Notes on a nanobody facing a mixed greasy and polar surface

A binder for this site has to satisfy two kinds of chemistry at once. Part of the surface is greasy, built from strand and helix side chains that gain by being shielded from water. Around it lie loops rich in polar groups, exposed backbone and charges of both signs, which reward well-placed hydrogen bonds and punish mismatches. The target is the DUF3052 domain-containing protein from Candidatus Saccharibacteria bacterium, and the sequence shown may be only one domain of it. The binder is a nanobody, a single antibody domain that reaches its target mainly through three loops, CDR1, CDR2 and CDR3. Every structure and every outcome below was computed, not measured at the bench.

Target sequence: MARYSDKSLVNKLGLKTDMTSMFLHAPDEYYEALGIPVQLSDVKQYEFMHAFFTDKSRMAKEAPILVRNLADKGMLWISWPKKSAQKIVPSDITEQDLRDIFLPLGVVDIKVCAVTDVWSGLKFTWRKK

Starting nanobody sequence: DVQLVESGGGSVQAGGSLRLSCAASGRTFIIYSMAWFRQAPGKEREFVVAISWSSGSTSYADSVKGRFTISVDNAKDTVYLQMNSLKPEDTAVYYCAAQALDLRTGLFEMYWGLGTQVTVSS

Predicted complex (target, then binder):
């Protein structure tokens, strides 16, 4: 089972040690904060997914892939740089872009938070009914 | 499908070096991550090192930090493991693994090579 170093971040994300997890495009500081290795998972679908984007067109292209691999009742976190971090990590992504791209795929946003000093996160789950 | 072919295994005395290669091939995939695992007789398969294809982030098992280095050749879809200062406890079958998107299904799948034997004698 994975052991996590930053319990505050783990609680914000809802990440549990027994979840099947996938982390895409995650920066070094994310792996370091959680205390986990860069991982490969031998599973069919993921109970926890967290992907990081700086480019809107890449996010739009990959969003259907992420949702297709999301387990029933799974959590999908999408991160993009904060406005305050634009000089450090330039990005053309806004929070509304996440909704515009992901909501049509059958998920709904349920929580927003700061993931790090640089990255915002928006949590999606499957839409009910 | 992705096919992973390891090479570079063999026998070496303690303190020596080996370089493993793992070449990925196939027409219908996009690689997202690659890793090396190893399995000594009677033991569970254990993580050695991984690299994220897109971010370049790497993670090493504590037992190999400073001795092993992962690198990639994107043009050849190949990952390398440079193993220096080898110890008898590094003796194992080394497996290459890849997590790749199967373009036909749209699903991430984990693919394994058949392994290459590394033997380190005292």
């Amino acid at each position: 089972m994975a052991r996590y170093s930053d319990k505050s971040l783990v609680n914000k994300l809802g990440l549990k040690t027994d979840m099947t997890s996938m982390f895409l495009h995650a920066p070094d500081e994310y792996y370091e904060a959680l205390g986990i290795p860069v991982q490969l998972s031998d599973v069919k679908q993921y109970e926890f997914m967290h992907a990081f984007f700086t480019d809107k067109s890449r996010m739009a292209k990959e969003a259907p892939i992420l949702v297709r691999n999301l387990a029933d009742k799974g959590m999908l976190w999408i991160s993009w740089p904060k406005k305050s971090a634009q000089k450090i990590v330039p990005s053309d992504i806004t929070e509304q872009d996440l909704r515009d791209i992901f909501l049509p795929l059958g998920v709904v946003d349920i929580k927003v938070c700061a993931v790090t000093d640089v990255w915002s996160g928006l949590k999606f789950t499957w839409r009910k009914k | 499908d992705v096919q992973l072919v390891e090479s570079g295994g063999g026998s070496v005395q303690a303190g020596g070096s080996l370089r493993l290669s793992c070449a990925a091939s196939g027409r219908t995939f996009i690689i997202y991550s690659m890793a090396w695992f190893r399995q000594a007789p009677g033991k569970e398969r254990e993580f050695v090192v991984a690299i994220s294809w897109s971010s370049g982030s790497t993670s090493y098992a504590d037992s190999v930090k400073g001795r092993f280095t992962i690198s990639v050749d994107n043009a050849k879809d190949t990952v390398y493991l440079q193993m220096n200062s080898l110890k008898p406890e590094d003796t194992a079958v080394y497996y290459c693994a890849a997590q790749a998107l199967d373009l036909r299904t749209g699903l991430f799948e984990m693919y394994w090579g058949l392994g290459t034997q590394v033997t380190v004698s005292s």

Residues are numbered sequentially along each chain, so the nanobody numbers do not follow an antibody scheme.

In the starting model, F108 of the binder's CDR3 sat among the target's M22, L24, Y46, I65 and N69, and L101 rested on I65. Q99 hydrogen-bonded to Y46 and to the backbone of S41, while E109 formed a salt bridge with K44. In CDR2, the small residues S54, S55, S57 and S59 followed the target chain from H25 to D28 and along P37 and V38. In CDR1, Y32 covered L24 and H25, and S33 and A35 touched L40.

With Y32R/A35Y, two CDR1 substitutions, the overall complex was predicted to be much more loosely bound, and the starting design remained the best so far. Y32 had lain against L24 and H25, and A35 against L40. Neither new side chain could be placed with confidence, so the new contacts are unknown. A likely problem is that R32 brought a charge to a spot beside the greasy L24.

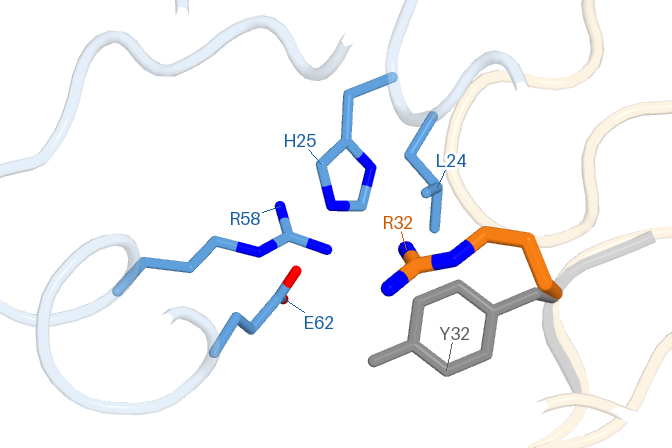
Y32R laid onto the earlier design's pose, with the old side chain in gray, the new one in orange and the target's L24, H25, R58 and E62 in blue. Throughout, dashed lines are the polar contacts of just the one model drawn; the discussion ignores those that don't recur across predictions.

With S54L/Q99W/L107T, one substitution in CDR2 and two in CDR3, the binder was predicted to bind the target far less avidly, and the best design so far did not change. S54 had hydrogen-bonded to H25, Q99 had bonded to Y46 and the backbone of S41, and L107 had rested on R68. The model gave no reliable position for the replacements. Leucine cannot make the hydrogen bond that S54 made, which may be part of the loss, though three changes came together.

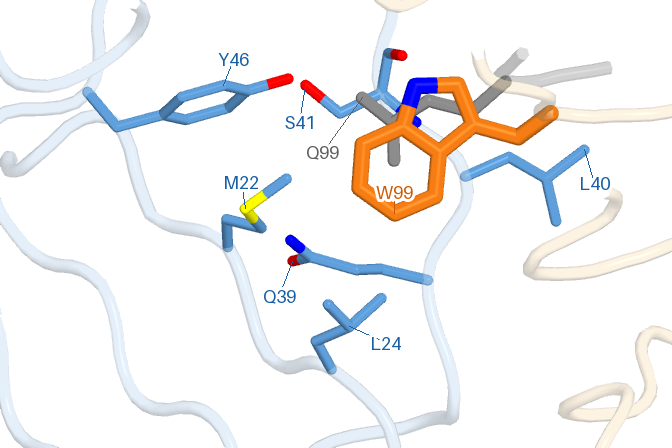
Q99W, with the target's M22, L24, Q39, L40, S41 and Y46.

A50G/F108Y against the best design so far, on predicted binding: a large advantage to the best design so far, which was kept. A50, in CDR2, had touched V38. F108, in CDR3, had the broadest set of contacts in the interface, with M22, L24, Y46, I65 and N69. The placement of both new residues was uncertain. Tyrosine is phenylalanine plus a polar hydroxyl, and that group may have been unwelcome among so many greasy neighbors.

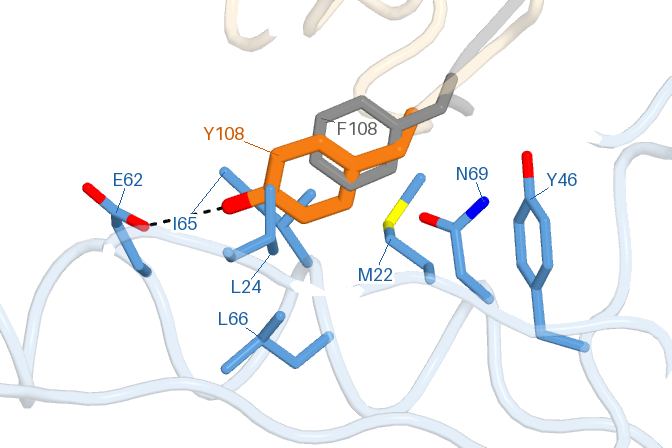
F108Y, with the target's M22, L24, Y46, E62, I65, L66 and N69.

Computed for S52W/S57R/E109P: much weaker binding to the target, so nothing was carried forward. In CDR2, S52 had made only slight contact with V38, while S57 had bonded to D28 and the backbone of A26 and leaned on Y31. In CDR3, E109 had paired with K44. The new side chains had no dependable pose. Proline has no charge with which to replace that salt bridge, a plausible contribution to the result.

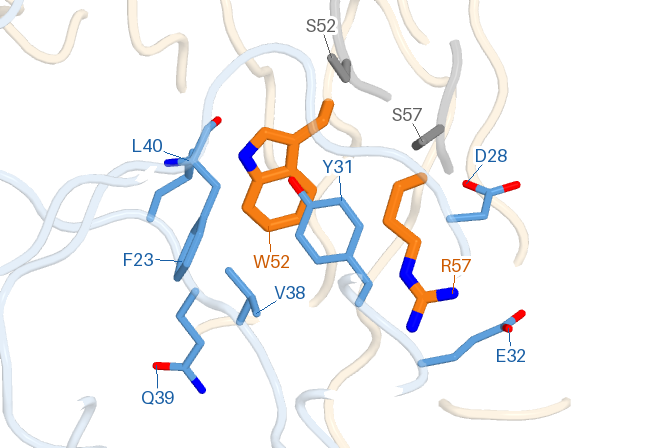
S57R and S52W, with the target's F23, D28, Y31, E32, V38, Q39 and L40.

If S57F/S59W/L101I were engineered into this binder, the target was predicted to find it a much looser partner, and the best design so far stood. This time the model did show contacts. F57 lay against D28, Y31 and E32 but lost the serine's hydrogen bonds. W59 kept its bond to the backbone of V38 and exchanged P37 for Y31, while I101 still touched I65. W112, in the framework, gained a bond to D42, but A50 lost V38 and S54 lost H25 altogether. Two bulky rings in place of small serines may have pushed CDR2 out of its earlier fit.

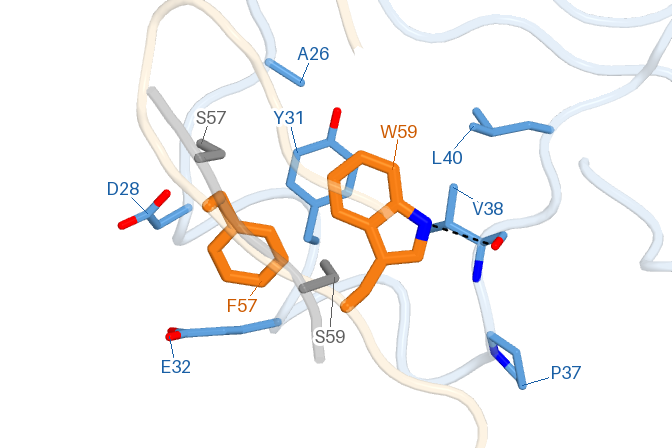
S57F and S59W, with the target's A26, D28, Y31, E32, P37, V38 and L40.

Step 6 was S52A/L101W, and this pair was expected to weaken the complex with the target by a large margin. The best design so far was retained. S52 had scarcely met V38, and L101 had rested on I65. Neither replacement was confidently placed. Tryptophan is much larger than leucine, and the space beside I65 may not have accommodated it.

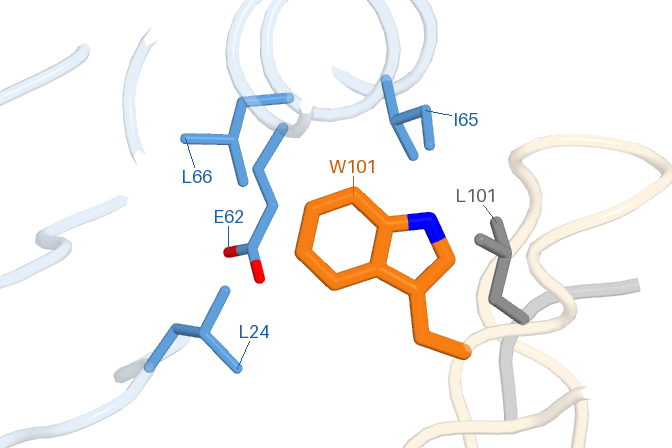
L101W, with the target's L24, E62, I65 and L66.

With S54K/S55R/L107I, the overall complex again seemed far more loosely bound in the prediction, and the substitutions were dropped. S54 and S55 had both touched H25, with hydrogen bonds to H25 from S54 and to the backbone of A26 from S55. L107 had lain on R68. No trustworthy contacts emerged for the new residues. Long, charged side chains probably suited this close contact less well than two small serines.

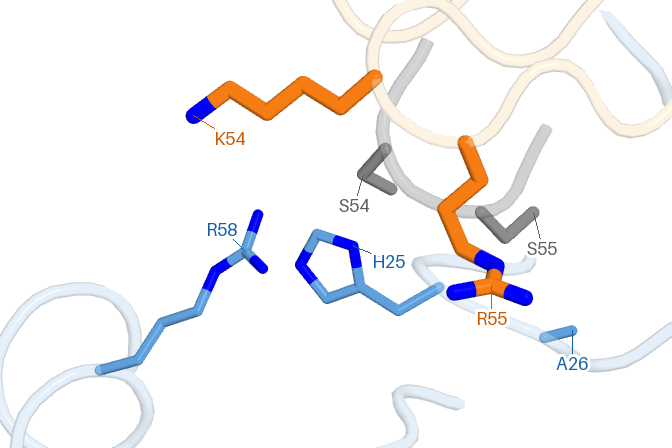
S55R and S54K laid onto the earlier design's pose, with the target's H25, A26 and R58.

With Y32R/F108I, the binder was predicted to bind the target much less avidly, and the best design so far was unchanged. R32 had already appeared in step 1, in different company. Here it was joined by a change at F108, the residue set among M22, L24, Y46, I65 and N69. Both new poses were unreliable. Isoleucine is greasy but smaller than phenylalanine and has no aromatic ring, so it may have filled that space poorly.

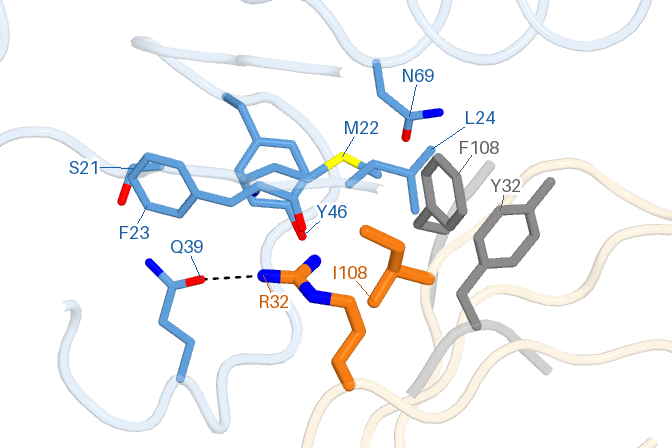
F108I and Y32R, with the target's S21, M22, F23, L24, Q39, Y46 and N69.

G106D/L107M/F108Y against the best design so far, on predicted binding: a large advantage to the best design so far. The three neighbors in CDR3 were all well placed. The backbone hydrogen bond at position 106 moved from N69 to R68, M107 reached K44 and N69 as well as R68, and Y108 gained L66 and a bond to E62 while losing Y46. These local contacts do not explain so poor a result. Elsewhere, S54 lost its contacts with H25, which may have mattered.

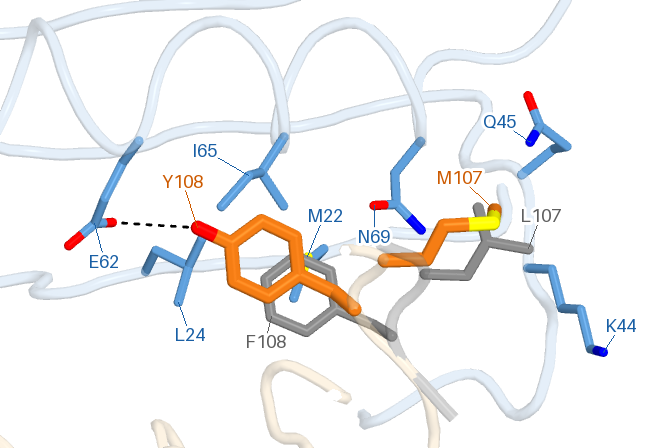
F108Y and L107M, with the target's M22, L24, K44, Q45, E62, I65 and N69.

Computed for S52F/S54D/L107Y: tighter binding to the target, by a plain margin. All three substitutions were carried forward. F52, in CDR2, now lay on Y31 and L40, where S52 had hardly met the target. D54 kept both the contact and the hydrogen bond with H25, and Y107 stayed on R68. F47 reached Q39 and W112 bonded to D42, while Y32 lost H25, A50 lost V38 and S59 lost P37. The added greasy surface of F52 is a reasonable explanation, but the three changes were not separated.

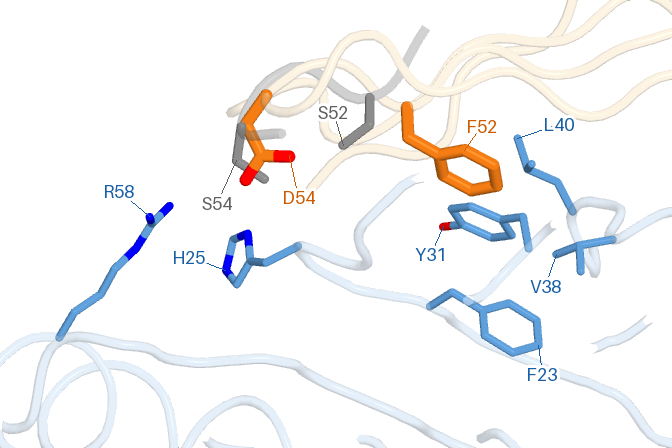
S54D and S52F, with the target's F23, H25, Y31, V38, L40 and R58.

If I30S/Y32I/G106L were engineered into this binder, the target was predicted to find it an essentially unchanged partner, and the substitutions were not kept. Position 30, in CDR1, had no steady contact before or after. I32 rested on L24 just as Y32 had. L106 kept its backbone hydrogen bond to N69 and added a touch on I65. Swapping one greasy contact for another at position 32 fits a result with little change.

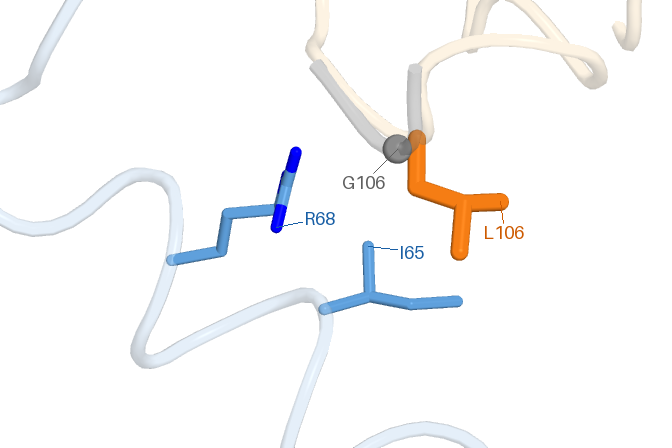
G106L, with the target's I65 and R68.

Step 12 was D54Q/S59L, two CDR2 substitutions expected to weaken the complex with the target greatly, and the best design so far was kept. Q54 still touched H25 but bonded to R58 instead, and L59 lay on Y31 and V38 without the serine's hydrogen bond to the backbone of V38. Y32 regained H25, yet S33 and A35 both lost L40 and F47 lost Q39. Glutamine is polar but lacks aspartate's negative charge, which may have been useful near H25 and R58.

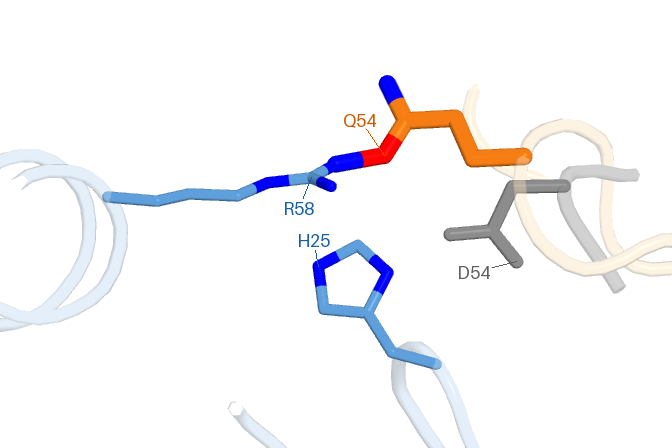
D54Q, with the target's H25 and R58.

With F52S/Q99L/Y107L, the overall complex seemed much more loosely bound in the prediction, and none of the three was adopted. S52 gave up Y31 and L40 for a glancing contact with H25. L99 kept M22 but lost L40 and the hydrogen bonds to Y46 and the backbone of S41. L107 stayed on R68. Leucine has no polar group with which to replace glutamine's bonds, so that loss probably counted, alongside the loss at position 52.

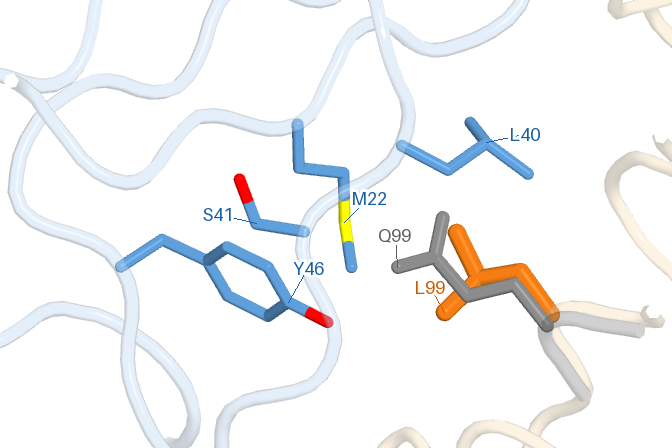
Q99L, with the target's M22, L40, S41 and Y46.

With I30S/S57G/G106L, the binder was predicted to bind the target more avidly, and all three substitutions were carried forward. S30 again made no steady contact, and L106 again added I65 while keeping its backbone bond to N69. G57 gave up the serine's bond to D28 and most of its contact with Y31, while F52 reached F23. I30S and G106L had made little difference alongside Y32I in step 11, which points toward S57G without proving it. Glycine's small size may have let CDR2 sit more comfortably.

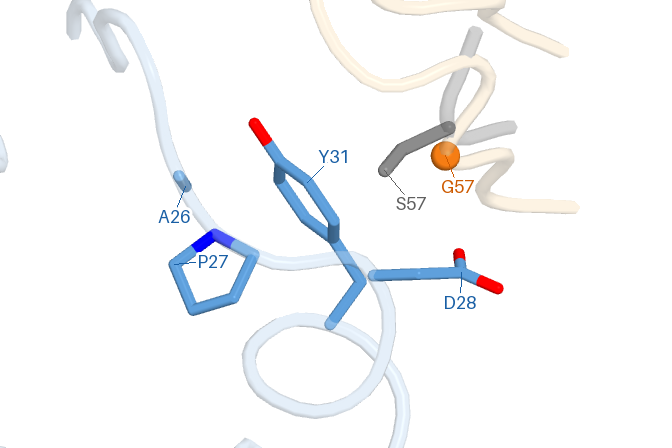
S57G, with the target's A26, P27, D28 and Y31.

G56A/Y107R against the best design so far, on predicted binding: close to a tie, so the best design so far was left alone. A56, in CDR2, grazed D28 just as G56 had. R107 still lay on R68 and hydrogen-bonded to its backbone, but it also set a positive charge near another positive charge. That gain and that cost may roughly have cancelled.

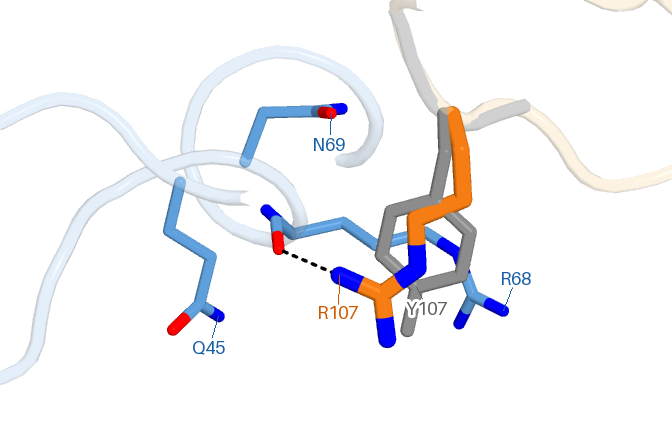
Y107R, with the target's Q45, R68 and N69.

Computed for Y32I/W53L: tighter binding to the target, again by a plain margin, and both substitutions were carried forward. I32 covered L24 as Y32 had, and position 53, in CDR2, had no steady contact with the target either before or after. The listed contacts therefore do not explain the gain. Y32I had been part of a near tie in step 11, so W53L or the combination may be responsible.

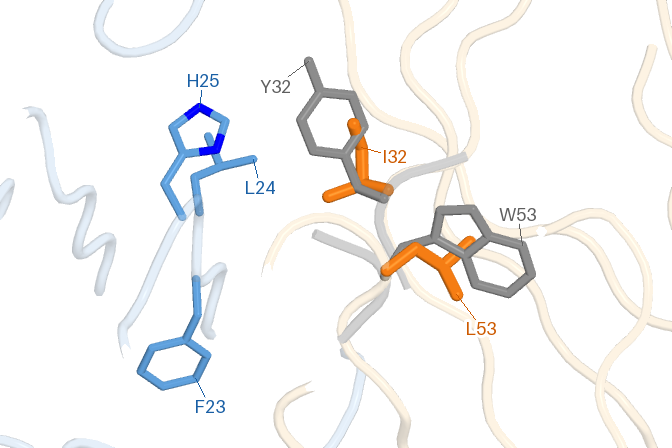
Y32I and W53L, with the target's F23, L24 and H25.

The overall best was the design from this last step. It differs from the start by I30S, Y32I, S52F, W53L, S54D, S57G, G106L and L107Y, and it was predicted to bind far better than the start.

Final nanobody sequence: DVQLVESGGGSVQAGGSLRLSCAASGRTFSIISMAWFRQAPGKEREFVVAIFLDSGGTSYADSVKGRFTISVDNAKDTVYLQMNSLKPEDTAVYYCAAQALDLRTLYFEMYWGLGTQVTVSS

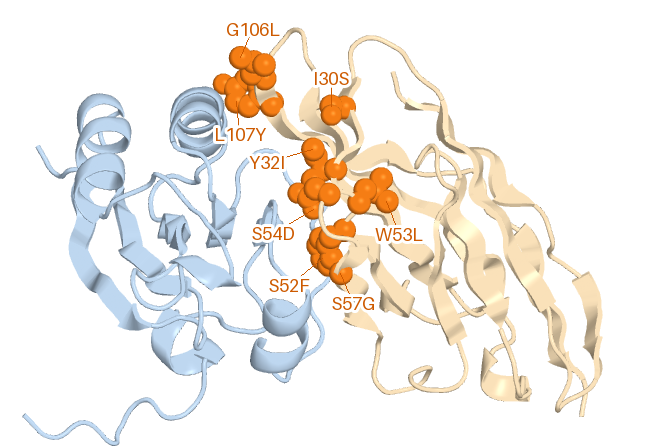
The whole final complex, with the target in pale blue, the binder in pale orange and the side chains that differ from the start as orange spheres.

What does this target want from a binder? The predictions favor a greasy core around F108, which touches M22, L24, Y46, I65 and N69. Tyrosine and isoleucine there appeared only in losing combinations. L101 and L106 add cover on I65, and tryptophan or isoleucine at 101 fared badly in company with other changes. Position 32 favors an uncharged, greasy residue over L24: tyrosine and isoleucine were both tolerated, while arginine twice accompanied large losses.

In CDR2, phenylalanine at 52 is favored for its contacts with F23, Y31, V38 and L40. Serine, alanine and tryptophan there all belonged to losing sets. Position 54 favors aspartate beside H25, and leucine, lysine and glutamine did poorly in their combinations. Small residues look best at 55, 57 and 59, where the binder runs close to the target's backbone. At 99, glutamine's hydrogen bonds to Y46 and the backbone of S41 seem worth keeping, while position 107, over R68, accepted tyrosine or arginine with little difference.

The things to avoid are charge over L24, bulk where CDR2 runs close to the target, and greasy replacements for side chains that make hydrogen bonds. Since every step changed at least two residues, these are leanings about positions, not proven effects of single substitutions.